A helix face rich in alanine and glycine gives a binder little to grip: shallow nonpolar patches and exposed backbone, bordered by charged side chains. Such was the site on DNA recombination-mediator protein A from Actinomycetes, approached here with a 63-residue minibinder. All structures and changes in binding came from computation, not measurement.

Target sequence: MPRIAISGHRGLPEDTSRLIDGAIRALLAARASDVVGISCLADGADQLFARAVVDNGGALEVVVPADDYRDGLPAEVREEYDALLARAVRVHRLDFADSTSAAHMAAGHLMLDHADELWAVWDGLPARGYGGTADVVAAARDRGLPVRVIWPAGARRD

Starting binder: QPIVLTPEAFRRLVRQYPEAALRFAAHFLFLPGGTALFDPEESDFEDPEDREELLRILEEVRR

Backbone model:
């Protein structure tokens, strides 16, 4: 099965989230075979992708960047985080106590080490800070990994 | 009444009408398990021809 890592913007507006969800589900449905999705399960792109992979009959692998990662997520996404984590066929736990930018970027590299391609929910603009989607895209390109950018017409970051 | 697509019917939509599927995907609500719902009375289309196109396609792919 093809192995797809996800990276993308967090805290997306609701209408953008619907556009992204539809695009991800259409792209997964178009593939000849089920996939292995690799996600950190952050709010936004990560959870939309992970849920779509499970709903489409694929396998989910989760990366936990730090011990306190879950506690740093918005409270409203923690129930879905737990549900998706419970569905994972494999969990990669990094040895960080705190959910820092360094831990998040290390998780990005771990995902890329296990992936055949990267899907990026990304407006195409430079990172606003270290460890953002643009940095993971750059890391994928440095590795020669194919990158699919998902940003449908009408999508807005904020 | 909302139009209901099974996951298999949505897959048929995507494979038979790939451009339409991507263009109209945001008009669906996806339930757990991948069932897709489309409510023609609750959906806004800028172009009324788009609504009629989607309805025709859904008639063809519906189980």
């Amino acid at each position: 099965m093809p192995r797809i890592a996800i990276s993308g913007h967090r805290g997306l507006p609701e209408d953008t989230s619907r556009l992204i969800d539809g695009a991800i589900r259409a792209l997964l449905a178009a593939r000849a075979s089920d996939v292995v999705g690799i996600s950190c399960l952050a709010d936004g792109a990560d959870q939309l992708f992970a849920r779509a992979v499970v709903d489409n009959g694929g396998a989910l692998e989760v990366v936990v960047p730090a011990d306190d990662y879950r506690d740093g997520l918005p409270a409203e996404v923690r129930e879905e985080y737990d549900a998706l984590l419970a569905r994972a066929v494999r969990v990669h736990r990094l040895d960080f106590a705190d959910s820092t930018s360094a831990a998040h970027m290390a998780a990005g590299h771990l995902m890329l080490d296990h992936a055949d391609e990267l899907w990026a929910v990304w407006d195409g603009l430079p990172a606003r800070g270290y460890g953002g989607t643009a940095d993971v895209v750059a890391a994928a390109r440095d590795r020669g990994l194919p990158v699919r950018v998902i940003w449908p017409a009408g999508a807005r970051r904020d | 009444q909302p139009i209901v697509l099974t996951p298999e019917a949505f897959r048929r939509l995507v494979r038979q009408y790939p451009e339409a599927a991507l263009r109209f995907a945001a008009h669906f609500l996806f339930l757990p398990g991948g069932t897709a719902l489309f409510d023609p009375e609750e959906s806004d289309f800028e172009d009324p021809e788009d609504r009629e196109e989607l309805l025709r396609i859904l008639e063809e792919v519906r189980r």

In the starting model, the binder's first helix lay across target Arg25, Ala26, Ala29 and Ala30, while its second met target Arg18, Leu19 and Gly22. This design served as the initial running best.

The first trial was F10D/A26V. Binder Phe10 had rested against target Arg25, Ala26 and Ala29, while binder Ala26 touched target Leu19 and hydrogen-bonded through its backbone to target Arg18. Once the pair was introduced, the binder became a much weaker predicted binder. No reliable complex emerged. Putting a carboxylate on a nonpolar patch was a plausible cause, though valine may have contributed.

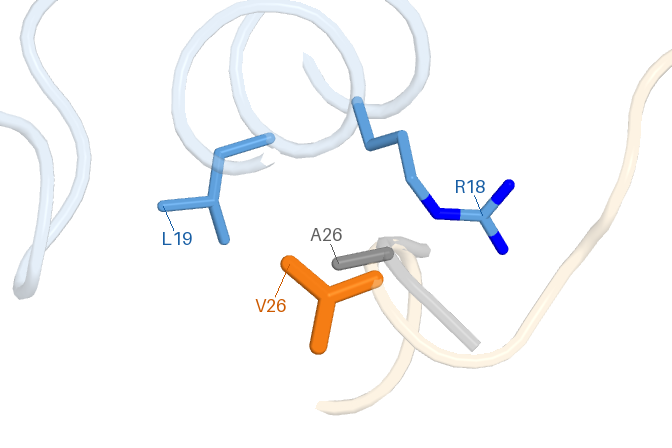
A26V overlaid on the earlier pose near target Arg18 and Leu19, with the old side chain gray, the new one orange and target residues blue. Dashes in these pictures mark polar contacts in a single prediction; the text goes by what most predictions agree on, which may be fewer bonds.

Next came A25T/L29K. Binder Ala25 had sat against target Gly22, and binder Leu29 grazed target Arg18. In their presence, predicted binding appeared enhanced, and the variant became the running best. Thr25 stayed against Gly22, Lys29 found no lasting partner, and binder Ala26 lost touch with target Leu19. These contacts did not explain the gain.

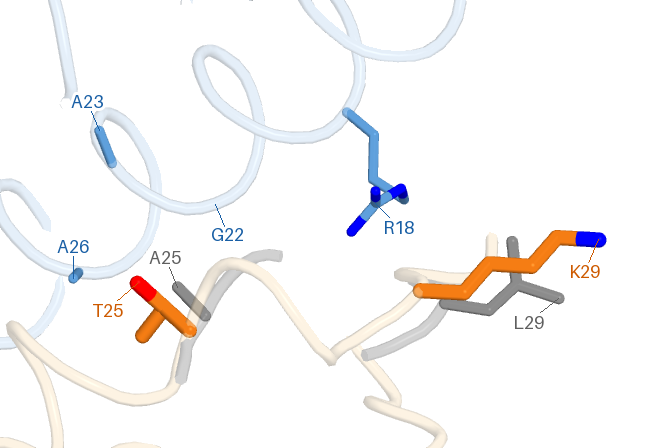
A25T/L29K with target Arg18, Gly22, Ala23 and Ala26.

R11D/G34N altered binder Arg11, which had skimmed target Ala29 and Asn56, and binder Gly34, which skimmed target Arg25 and Asp55. For the modelled complex, this was a strongly affinity-reducing change. The binder's placement became uncertain. A new negative charge near target Asp55, or the loss of glycine's backbone freedom, could have been responsible.

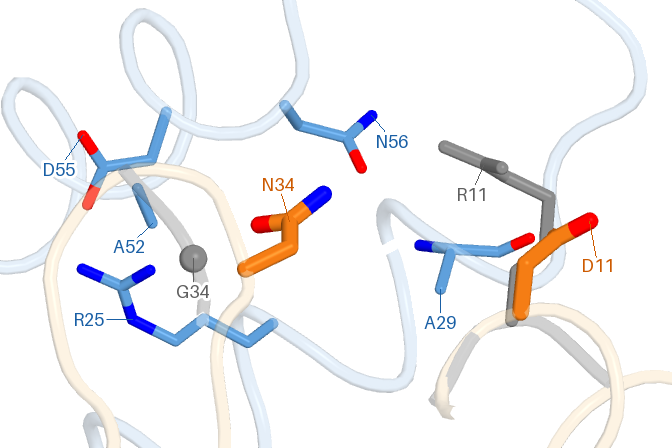
R11D/G34N overlaid on the earlier pose near target Arg25, Ala29, Asp55 and Asn56.

Before V14A/R15E, binder Val14 had covered target Ala26, Ala29 and Ala30, and binder Arg15 hydrogen-bonded to the backbone of target Ala29 and Arg31. In this variant, the computed interaction was weakened. Ala14 retained Ala29 and Ala30, but Glu15 only brushed the target. Binder Arg11 gained a salt bridge to target Asp34 and a hydrogen bond to the backbone of target Asn56, and binder Leu22 reached target Ala26. These gains apparently could not replace Arg15, whose guanidinium donates hydrogen bonds to carbonyl oxygens as glutamate cannot.

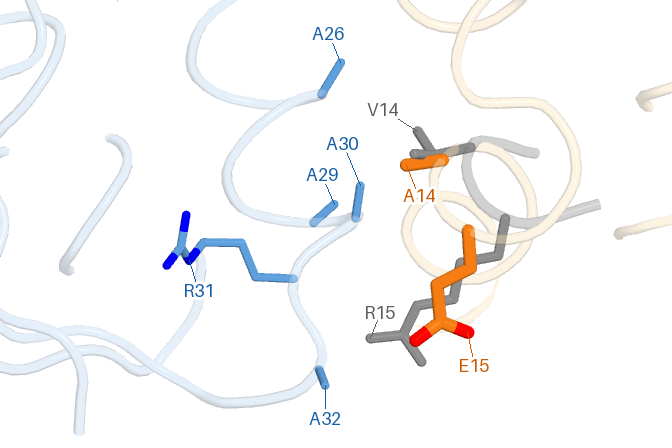
V14A/R15E with target Ala26, Ala29, Ala30 and Arg31.

R11M/R15W replaced both binder arginines, the peripheral Arg11 and the backbone-bonding Arg15. With these introduced, the binder was expected to hold far more weakly. It had no dependable docking position. Methionine and tryptophan offered nonpolar surface, probably a poor exchange for positive charge where a target helix ended in exposed carbonyls.

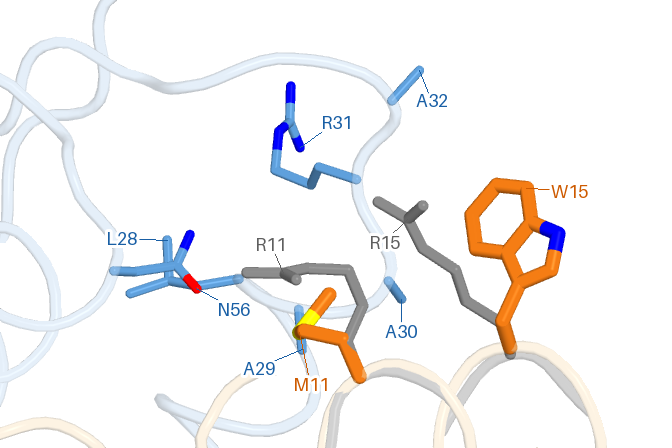
R11M/R15W overlaid on the earlier pose near target Ala29, Ala30, Arg31 and Asn56.

R15K/P32S exchanged the same hydrogen-bonding Arg15 for lysine and changed binder Pro32, a loop residue just within reach of target Asp55. In the presence of both, predicted binding appeared greatly diminished. The model settled on no clear arrangement. Lysine kept the charge but perhaps could not bridge the carbonyls as a broad guanidinium does; serine may also have loosened the loop.

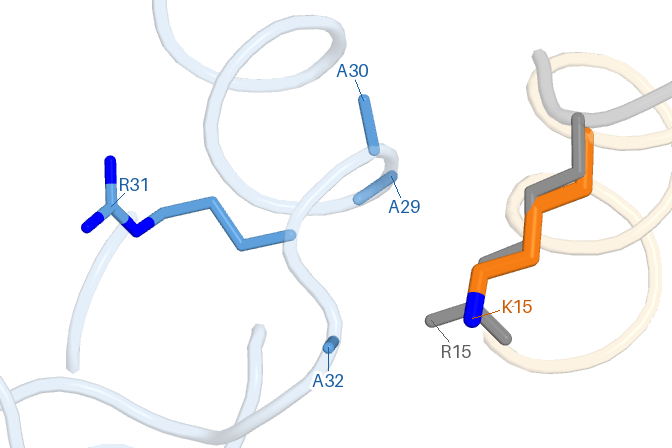
R15K beside target Ala29, Ala30, Arg31 and Ala32.

R15Y/L31F placed aromatic rings at Arg15 and at binder Leu31, which had lightly contacted target Arg25 and Asp55. For the complex, this was computed to be a sharply affinity-reducing change. No trustworthy geometry remained. Tyrosine's lone, uncharged hydroxyl seemed a poor substitute for arginine, although the bulk of Phe31 could not be excluded.

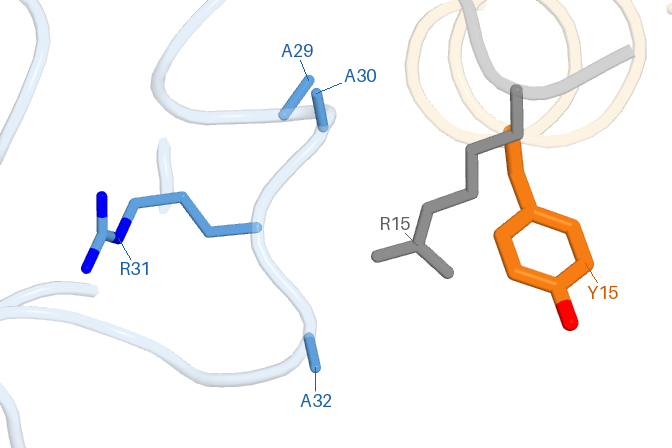
R15Y beside target Ala29, Ala30, Arg31 and Ala32.

A26L/L31M enlarged binder Ala26, whose backbone had bonded to target Arg18, and again varied the lightly engaged Leu31. In this variant, the predicted interaction was essentially preserved, and the running best stood. Leu26 only grazed target Arg18 and Leu19, without the hydrogen bond, while Met31 brushed target Asp55. That bond therefore seemed dispensable, and this edge tolerant of some bulk.

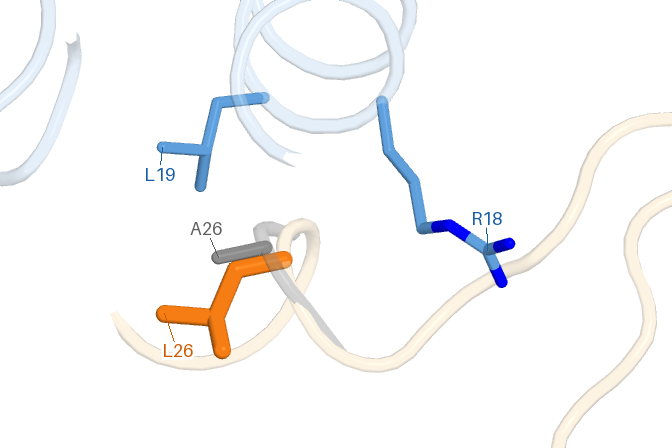
A26L beside target Arg18 and Leu19.

F30E/L31K put charges on the binder's second strand, where Phe30 had lain against target Gly22 and Arg25 and Leu31 had skirted target Arg25 and Asp55. Once they were introduced, the binder became much weaker in the prediction. It could not be placed reliably. Despite the apparent charge complementarity, a ring lying along arginine's long side chain may have been worth more than a solvent-exposed ion pair.

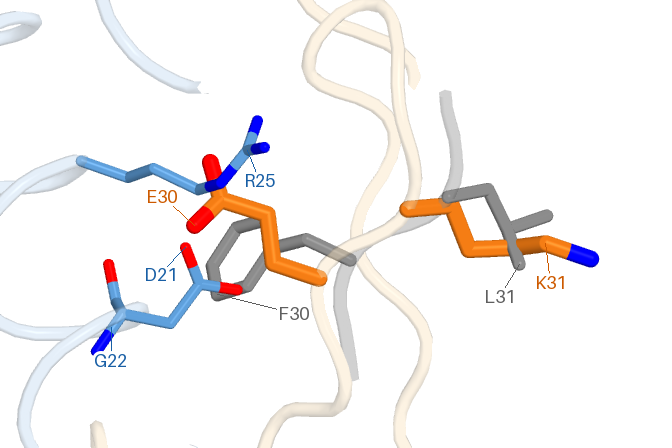
F30E/L31K overlaid on the earlier pose near target Asp21, Gly22 and Arg25.

V14A/E59A revisited binder Val14, which covered target Ala26, Ala29 and Ala30, alongside binder Glu59, which had no steady partner on the target. In their presence, modelled binding appeared greatly enhanced, giving a new running best. Ala14 kept Ala29 and Ala30, and Ala59 stayed out of contact. Binder Arg15 now also leaned on target Ala30, and binder Leu22 met target Ala23 and Leu27. A smaller residue 14 may have let the helices settle closer, though E59A's share was unknown. The result also implicated R15E in the earlier V14A/R15E loss.

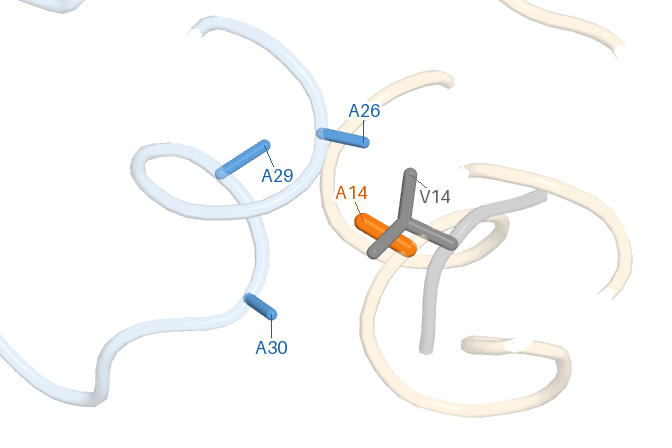
V14A with target Ala26, Ala29 and Ala30.

T25S/D47N trimmed binder Thr25, which lay against target Gly22, and neutralized binder Asp47, a loop residue without lasting target contact. For the complex, this was a predicted affinity-enhancing change, and it was carried forward. Ser25 kept Gly22 and added a hydrogen bond to the backbone of target Ala23. Asn47 remained unengaged, and an intermittent contact between binder Ala26 and target Leu19 dropped away. Shedding threonine's methyl may have let the hydroxyl reach the backbone, although the two mutations were not separated.

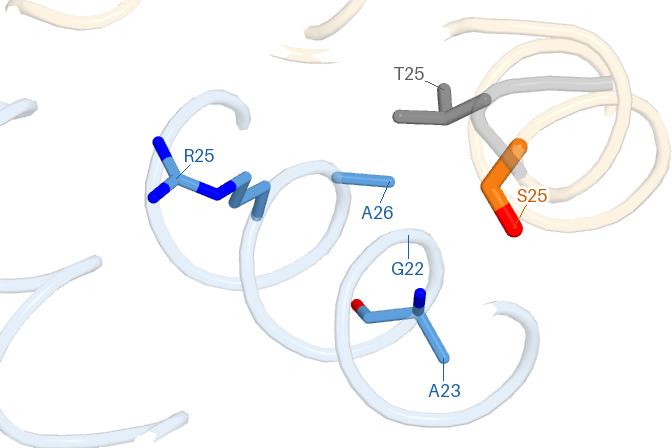
T25S with target Gly22, Ala23, Arg25 and Ala26.

A14I/R15F changed binder Ala14, seated on target Ala29 and Ala30, and Arg15, which touched target Ala30 and bonded to the neighboring backbone. In this variant, the computed interaction was severely weakened. No convincing complex formed. Phenylalanine could donate no side-chain hydrogen bonds, and isoleucine may have propped the helices apart.

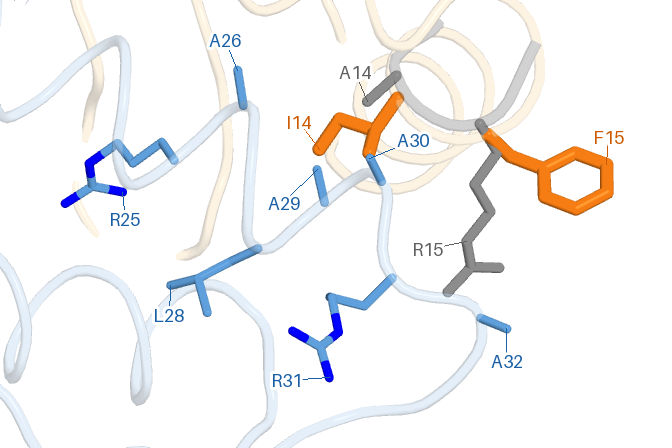
A14I/R15F overlaid on the earlier pose near target Ala26, Ala29, Ala30 and Arg31.

Ahead of R11L/L22M, binder Arg11 had rested on target Ala29, and binder Leu22 on target Ala23 and Leu27. Once both were introduced, the binder was predicted to be far weaker. Its orientation was unresolved. Losing Arg11's charge or exchanging leucine's branched shape for a flexible chain could each have mattered.

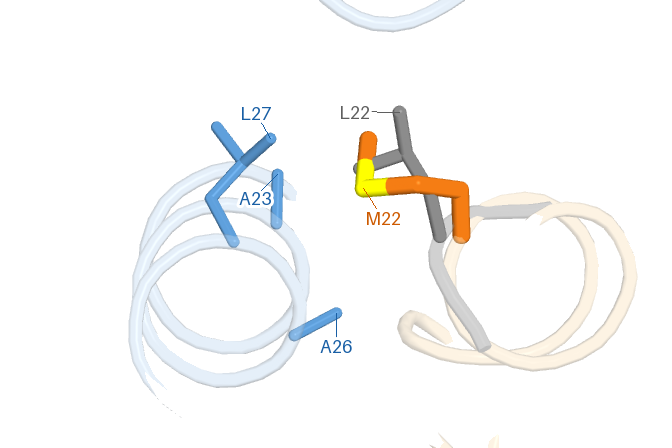
L22M beside target Ala23, Ala26 and Leu27.

L22V/F30D shortened that same Leu22, the partner of target Ala23 and Leu27, and replaced binder Phe30, which lay along target Arg25. In the presence of this pair, predicted binding appeared much diminished. The model offered no secure placement. Valine may have fallen short of Leu27, while aspartate, like glutamate before it, lacked the ring's broad surface.

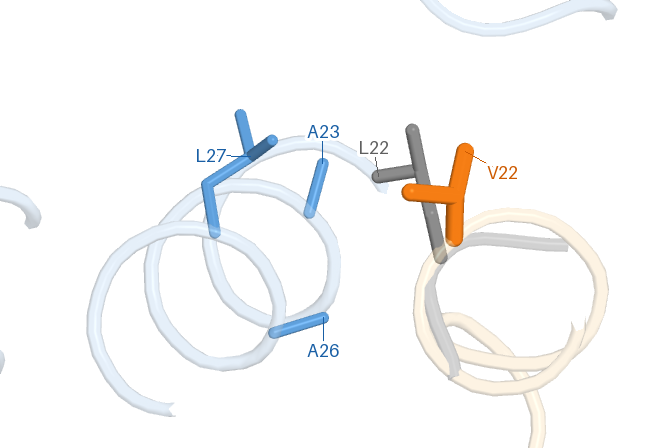
L22V overlaid on the earlier pose near target Ala23, Ala26 and Leu27.

F30V/R62A paired another substitution of Phe30, the partner of target Arg25, with one at binder Arg62, which made no steady contact. For the modelled complex, this was a strongly affinity-reducing change. Val30 still touched Arg25, and Ala62 was unengaged. However, binder Phe10 lost target Arg25, binder Arg15 lost its bond to target Ala29, and the backbone of binder Gly33 lost its bond to target Asp55. The ring may thus have helped position the wider interface, though R62A could have contributed.

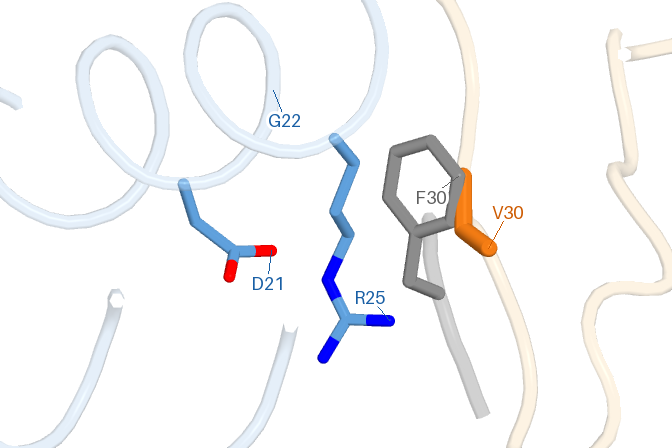
F30V with target Asp21, Gly22 and Arg25.

S25A/F30V removed the hydroxyl of binder Ser25, which had sat on target Gly22 and bonded to target Ala23, together with the Phe30 ring over target Arg25. In this variant, the expected interaction was greatly weakened. No well-defined complex survived. Since the starting design had docked with Ala25, and F30V had already accompanied a large loss, valine was the likelier cause, perhaps compounded by the missing hydrogen bond.

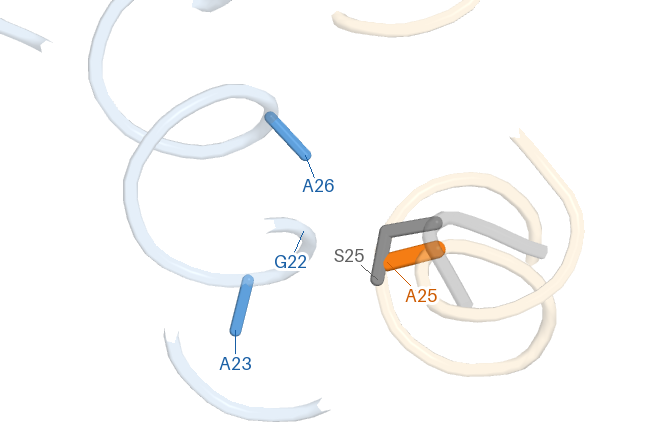
S25A beside target Gly22, Ala23 and Ala26.

The best design overall came from the T25S/D47N trial and differed from the start by V14A/A25S/L29K/D47N/E59A. It had a confidently modelled interface and was predicted to bind far better than the starting design.

Final binder: QPIVLTPEAFRRLARQYPEAALRFSAHFKFLPGGTALFDPEESDFENPEDREELLRILAEVRR

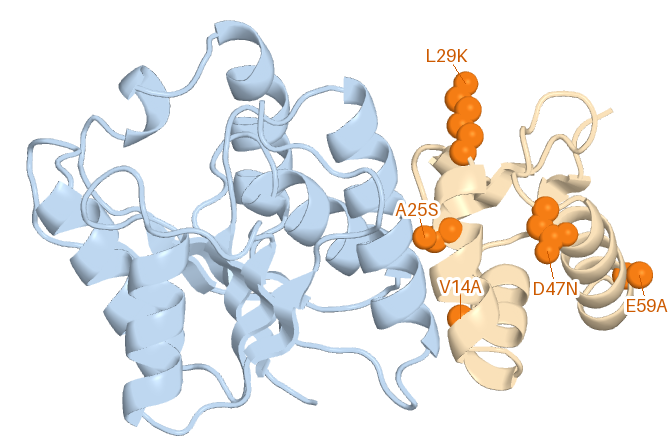
The final complex, with the target pale blue, the binder pale orange and side chains that differ from the start as orange spheres.

The predictions favored small binder residues against the flat target helix: alanine at 14 over target Ala29 and Ala30, and serine at 25, fitting against target Gly22 and bonding to the backbone of target Ala23. Around these, they favored larger nonpolar groups, with binder Phe10 across target Arg25, Ala26 and Ala29, binder Leu22 on target Ala23 and Leu27, and binder Phe30 along target Arg25. Binder Arg15 secured the backbone at the end of the target helix, with binder Arg11 resting on target Ala29 and the backbone of binder Gly33 bonding to target Asp55.

Every variant that replaced binder Arg11, Arg15, Leu22 or Phe30 fared worse, even with lysine at 15, whereas binder positions 26 and 31 tolerated leucine and methionine. Because mutations came in pairs, these preferences remained inferences. On that evidence, the predictions favored keeping both arginines and the leucine, and avoiding acidic or smaller replacements for the phenylalanines and extra bulk at position 14.